A nanobody against the UPF0235 protein ENI68_04025

A strand phenylalanine stood out at the modelled binding site on ENI68_04025, a UPF0235 protein from Gammaproteobacteria, because it offered the nanobody both an aromatic ring and a backbone available for hydrogen bonding. Around it lay neighbouring strand residues, one face of a helix and several loops. All structures and binding effects described here were computed rather than measured, and they may be mistaken.

Target sequence: MTGATFYYWQGKTLVLRLHVQPRASRDEFCGLYGDSLKVRITAPPADGKANRHLRKYLATVFQVPTSRVNLLRGASSRSKQFTIENPRQLPGAIQPPNLKPRA

Starting nanobody: EVQLLESGGGEVQPGGSLRLSCAASGFTVSTSYMSWYRQAPGKQREWVSTIESDGNIHYAESVKGRFTISRDNAKNTLYLQMSSLRAEDTAVYYCAKFDFEGGPFTLDIKTYWGQGTLVTVKP

Backbone model:
């Protein structure tokens, strides 16, 4: 029993549930928030700025082009979901997908 | 070594109350990131409530207003006060501790679980 509920996989696409804290001193993962991963970002809370900043930050963390990081839900909410297509690097708390074919 | 021991489960009528306890050893509850989870028969584990290291508290929508998480420094114990219990609250309840190491590119989480305590809300 793992307890990690802030992510799941859709094939090779990672879906992250995030709770976003804007106007921080640096970008960082900083804890859990219910069923979400708490993330601080330096961007202001204004609509598009935080979302654009998160796309760039997550792209760097997961080593993919920004075009492979997309906002799924929560454009004007601190509770957001992002998709990351085929990430090339995973932080340690995120396990790789189980892509094995059936039997 | 980190140990978590839940207690206080039992049978209760609908609308009743129970207080769950999670006695901890090997670490300090009052400065730790801790949660309650539950698992009903045949269902996946479900998050119930969290108290953060700094004391911030969060609840799942399904329990908000009915459950209260708290901790007691002197007893090194985490609590879940449950009231207005319903049949759908029937589950094994688990205490969890999360050790979090985060940073700009780092995310490491180590999770410690208790063995659980059964809460049954009779029809």

Numbering runs sequentially along each chain and follows no antibody scheme. In the starting model, CDR3 covered that phenylalanine, target Phe29, and its surroundings, while CDR2 and the framework met target Tyr33, Gly34, Lys38 and the N-terminal segment. This design served as the first running best.

In the Gly103→Ser variant, predicted recognition of the target was poorer than in the running best. This CDR3 glycine had formed a main-chain hydrogen bond with the backbone of target Phe29, and with serine the complex could not be modelled reliably. Such a close approach may require glycine's small size or conformational freedom.

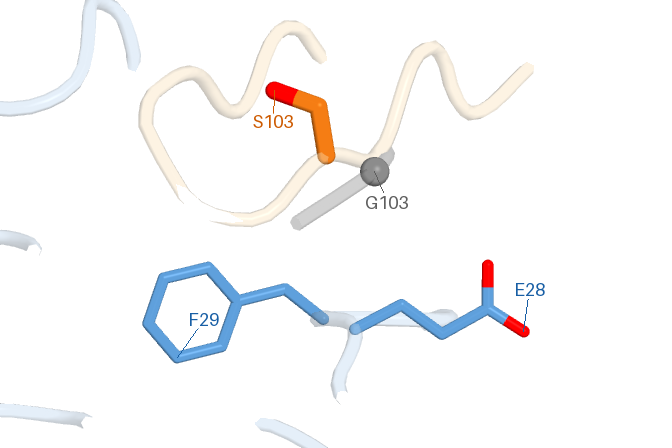
Gly103→Ser is shown near target Glu28 and Phe29, with the old residue gray, the new side chain orange and target residues blue. Here and below, any dashes link polar atoms that lie close in one sampled model; the text counts only contacts that most of the models share.

Relative to the running best, Phe98→Trp was predicted to bind worse. The CDR3 phenylalanine had rested against target Leu32, whereas the tryptophan candidate found no dependable placement. The larger indole may have needed more room than was available.

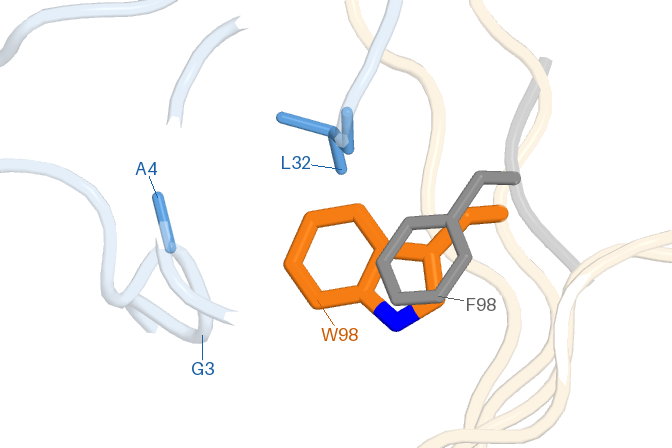
Phe98→Trp is shown with target Gly3, Ala4 and Leu32.

Computed binding strength for Phe105→Ser seemed lower than for the running best. The ring, also in CDR3, had covered Thr60 and Val61 on the target helix. Serine left the binding geometry uncertain, plausibly because a small polar group cannot replace that hydrophobic surface.

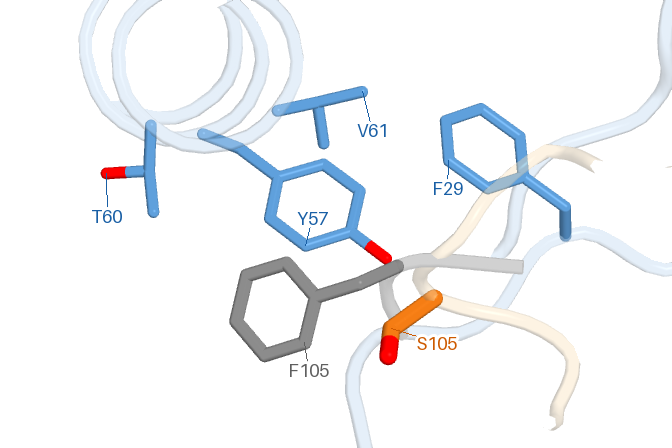
Phe105→Ser is shown with target Phe29, Tyr57, Thr60 and Val61.

In the Phe98→Leu variant, modelled recognition improved over the running best, and the mutation was carried forward. Leucine kept the contact with target Leu32. Elsewhere, binder Thr111 came against target Thr2 and hydrogen-bonded to its backbone, while binder Ile109 lost its contact with target Phe6. A less bulky hydrophobe may have let the target's N-terminal segment settle closer.

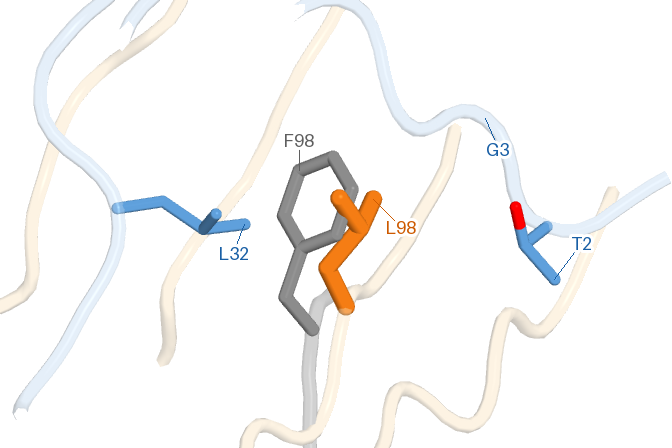
Phe98→Leu is shown with target Thr2, Gly3 and Leu32.

Relative to the new running best, Leu107→Tyr was predicted to bind far worse. This CDR3 leucine had occupied a hydrophobic pocket formed by target Phe6, Phe29, Leu37, Pro91, Ala93 and Ile94, with its backbone hydrogen-bonded to that of target Gly92 and Ala93. Tyrosine gave no trustworthy complex, suggesting that its rigid ring and hydroxyl did not fit these apolar surroundings.

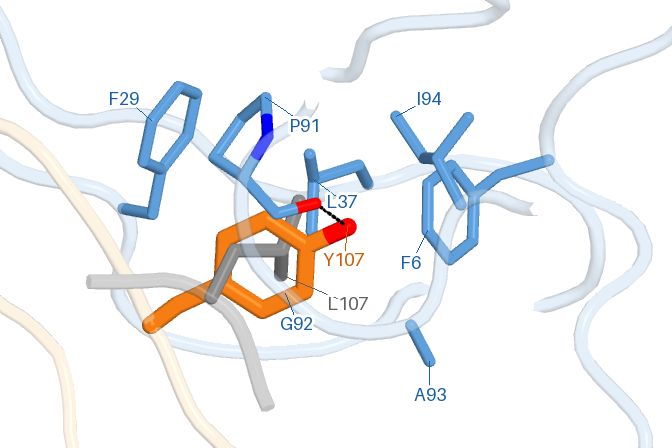
Leu107→Tyr is shown among target Phe6, Phe29, Leu37 and Pro91 through Ile94.

Gly103→Ser came up again, now alongside Leu98, and its computed binding strength was far lower than for the running best. Glycine had still been making the backbone bond to target Phe29, and serine again left the nanobody's position unresolved. The change at 98 had apparently done nothing to relax this constraint.

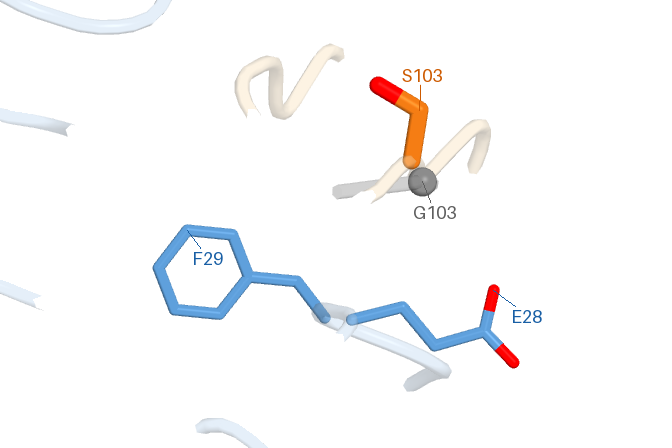
Gly103→Ser is shown beside target Glu28 and Phe29.

In the Thr106→Asn variant, predicted recognition was about equal to that of the running best. Both residues only grazed target Phe29, so this CDR3 position probably contributed little directly. Binder Ile109 regained its contact with target Phe6 without evident benefit, and threonine stayed.

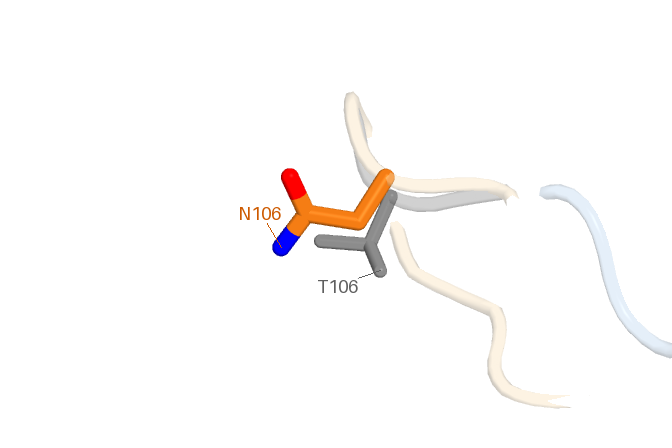
Thr106→Asn is shown with no target residue close enough to be drawn.

Compared with the running best, Glu52→Arg was expected to bind worse. The CDR2 glutamate had formed a salt bridge with target Lys38 at the start, but by now only brushed that lysine and target Leu32 through Gly34. Arginine lay against target Tyr33, and the binder's own Tyr33 gained a hydrogen bond to the backbone of target Gly34. Those gains did not explain the decline, though a positive charge near the lysine may have been unfavorable.

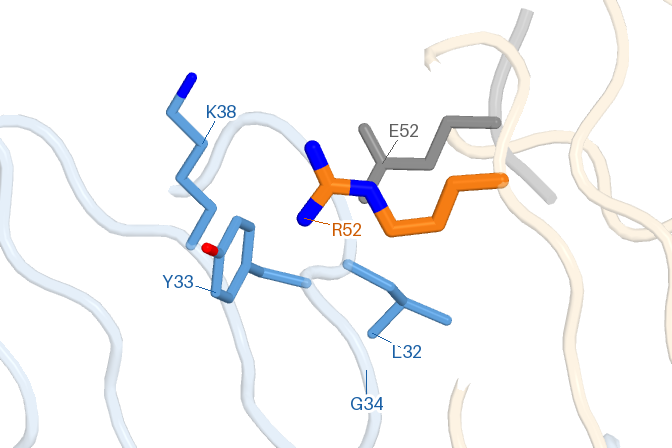
Glu52→Arg is shown with target Leu32, Tyr33, Gly34 and Lys38.

Modelled binding strength for His58→Arg seemed lower than for the running best. Either residue at this CDR2 position contacted target Tyr33 and Gly34, and with arginine, binder Tyr33 and Glu52 both gained hydrogen bonds to the backbone of that glycine. The contacts offered no reason for the loss, and histidine was retained.

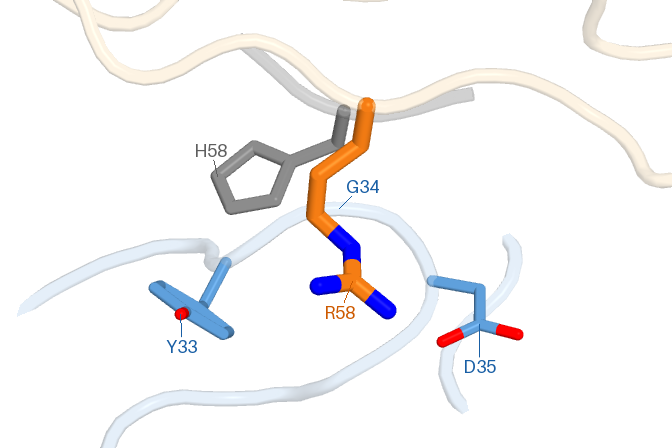
His58→Arg is shown with target Tyr33, Gly34 and Asp35.

In the Leu107→Trp variant, predicted recognition was far poorer than in the running best. Where leucine had nestled between target Phe6, Phe29, Leu37 and the loop bearing Ala93, tryptophan produced no credible arrangement. Together with the tyrosine result, this pointed to a pocket too small for large aromatics.

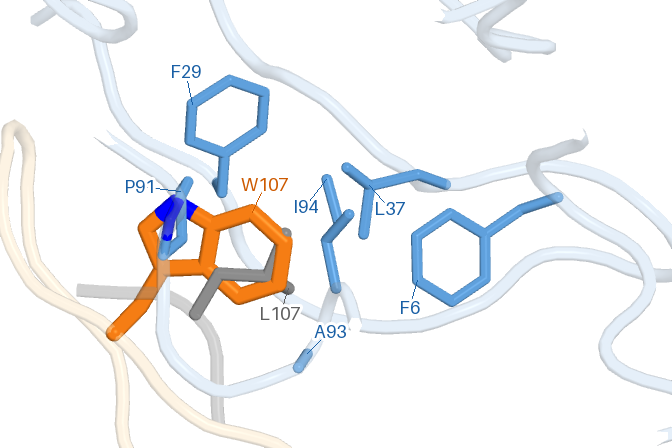
Leu107→Trp is shown among target Phe6, Phe29, Leu37, Pro91, Ala93 and Ile94.

Relative to the running best, Leu98→Tyr was predicted to bind far worse. Leucine's contact with target Leu32 gave way to a model too uncertain to interpret. Restoring an aromatic ring, now with a hydroxyl to accommodate, probably crowded this part of the interface.

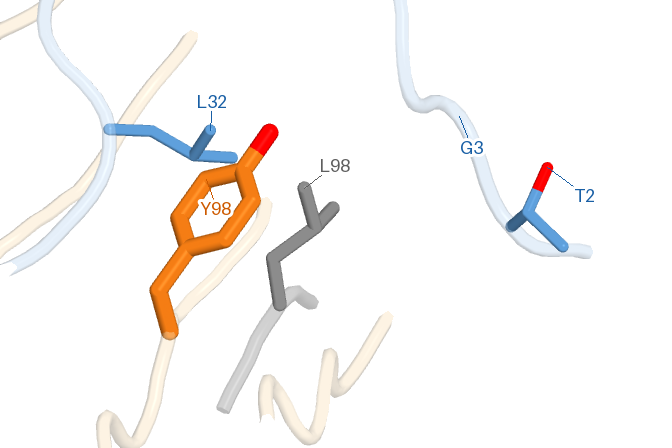
Leu98→Tyr is shown with target Thr2, Gly3 and Leu32.

Computed binding strength for Leu98→Val seemed level with the running best, so leucine remained. The shorter valine scarcely reached target Leu32. Binder Thr111 stopped packing against target Thr2, while binder Ile109 recovered target Phe6. Avoiding excess bulk at 98 therefore appeared more important than maximizing contact.

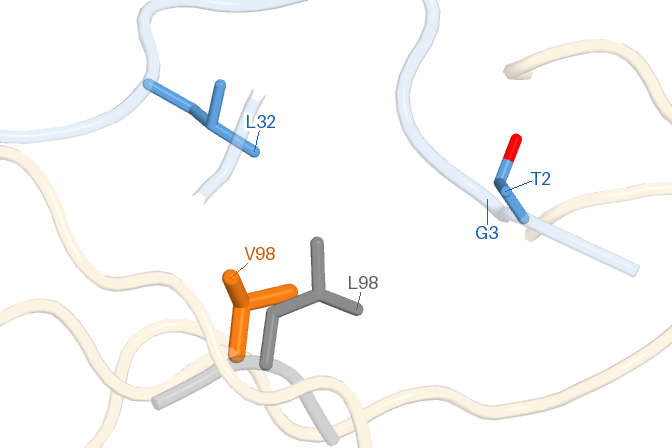
Leu98→Val is shown with target Thr2, Gly3 and Leu32.

In the Ile109→Leu variant, predicted recognition improved, and this candidate became the running best. Isoleucine had touched target Leu32 and Ala93, whereas leucine lay against target Ala4, and binder Thr111 lost its packing with target Thr2. Moving the side-chain branch outward may have eased the fit of CDR3 against the N-terminal segment, but the contacts alone did not account for the gain.

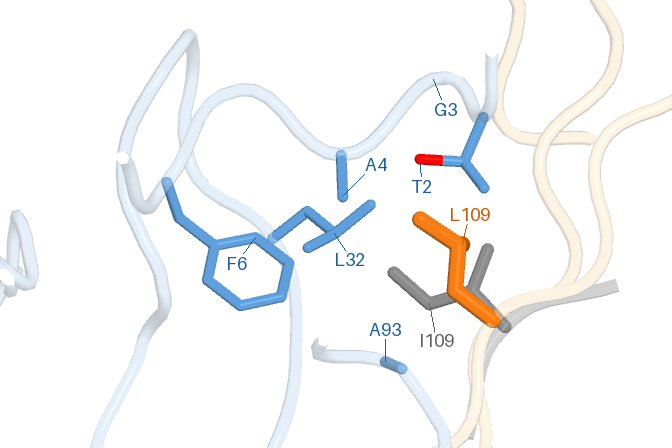
Ile109→Leu is shown with target Thr2, Gly3, Ala4, Phe6, Leu32 and Ala93.

Against this running best, Leu107→Val was expected to bind about the same, and it was not adopted. Valine gave up packing with target Ala93 and Ile94 but still met Phe6, Phe29, Leu37 and Pro91, and the backbone bonds to target Gly92 and Ala93 survived. The pocket seemed to tolerate a slightly smaller aliphatic residue much more readily than a large ring.

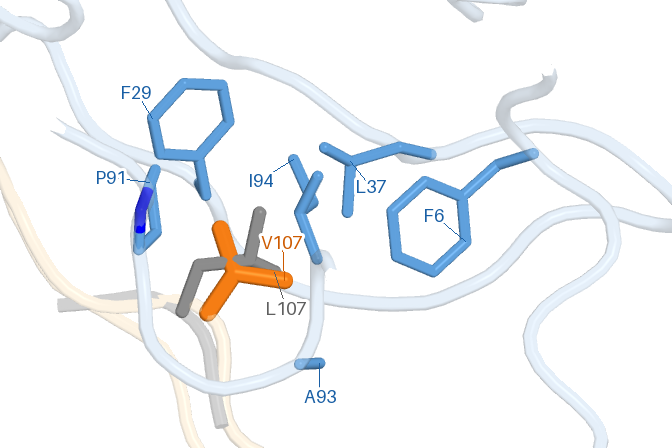
Leu107→Val is shown among target Phe6, Phe29, Leu37, Pro91, Ala93 and Ile94.

Modelled binding strength for Asn56→Phe seemed higher than for the running best, and the mutation was kept. The CDR2 asparagine had made only glancing contact with target Tyr33, while phenylalanine packed against it. A broad apolar ring presumably covered the tyrosine better than a short amide could.

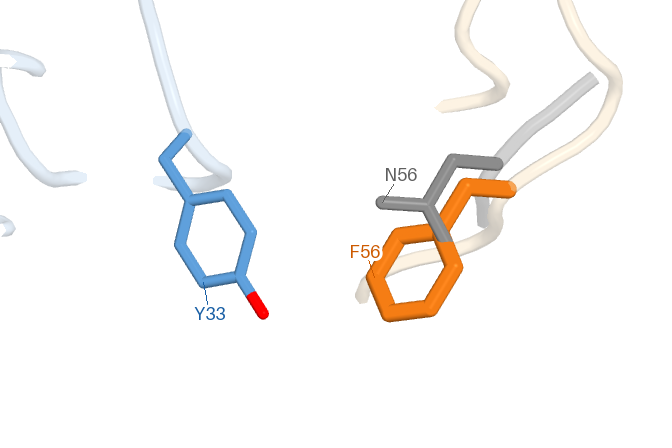
Asn56→Phe is shown beside target Tyr33.

In the Gly103→Glu variant, predicted recognition was far poorer than in the running best. Glycine's backbone pairing with target Phe29 was replaced by no well-defined binding mode. Repulsion from target Glu28 might have contributed, but neutral serine had also been disfavored, so a need for glycine's size or flexibility was the simpler inference.

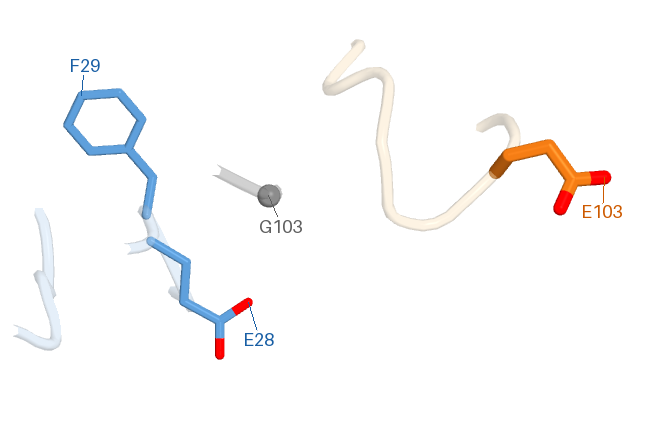
Gly103→Glu is shown laid onto the earlier design's pose, beside target Glu28 and Phe29.

The best design overall was Asn56→Phe/Phe98→Leu/Ile109→Leu. It was predicted to bind far better than the starting nanobody, although confidence in its modelled interface was only moderate.

Final nanobody: EVQLLESGGGEVQPGGSLRLSCAASGFTVSTSYMSWYRQAPGKQREWVSTIESDGFIHYAESVKGRFTISRDNAKNTLYLQMSSLRAEDTAVYYCAKLDFEGGPFTLDLKTYWGQGTLVTVKP

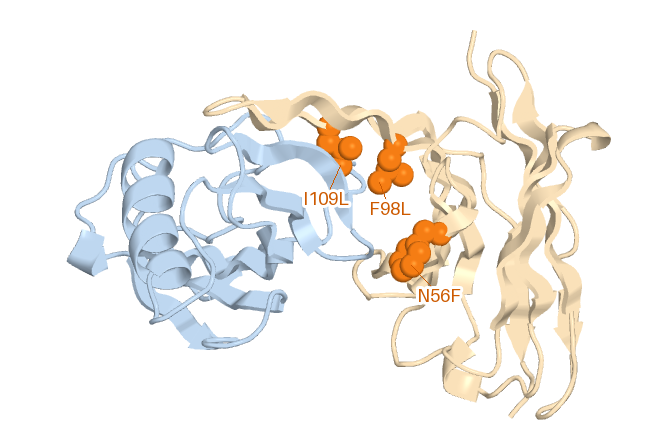
The whole final complex is shown with the target pale blue, the binder pale orange and the side chains that differ from the start as orange spheres.

The predictions favored a binder whose CDR3 combined backbone hydrogen bonds with hydrophobic side chains of suitable size. That meant glycine at 103 against target Phe29, phenylalanine at 105 over the helix, and leucine or valine both at 107 in the pocket and at 98 beside target Leu32. Leucine was preferred to isoleucine at 109, near the target's N-terminus. In CDR2, phenylalanine at 56 and histidine at 58 suited target Tyr33. Binder Phe100 along the target strand, Tyr33 in CDR1, and framework Tyr37, Trp47 and Trp113 also made contacts, though none was varied. The changes to avoid, by these predictions, were aromatics at 98, tyrosine or tryptophan at 107, a side chain at 103, a small polar residue at 105, and arginine at 52 or 58.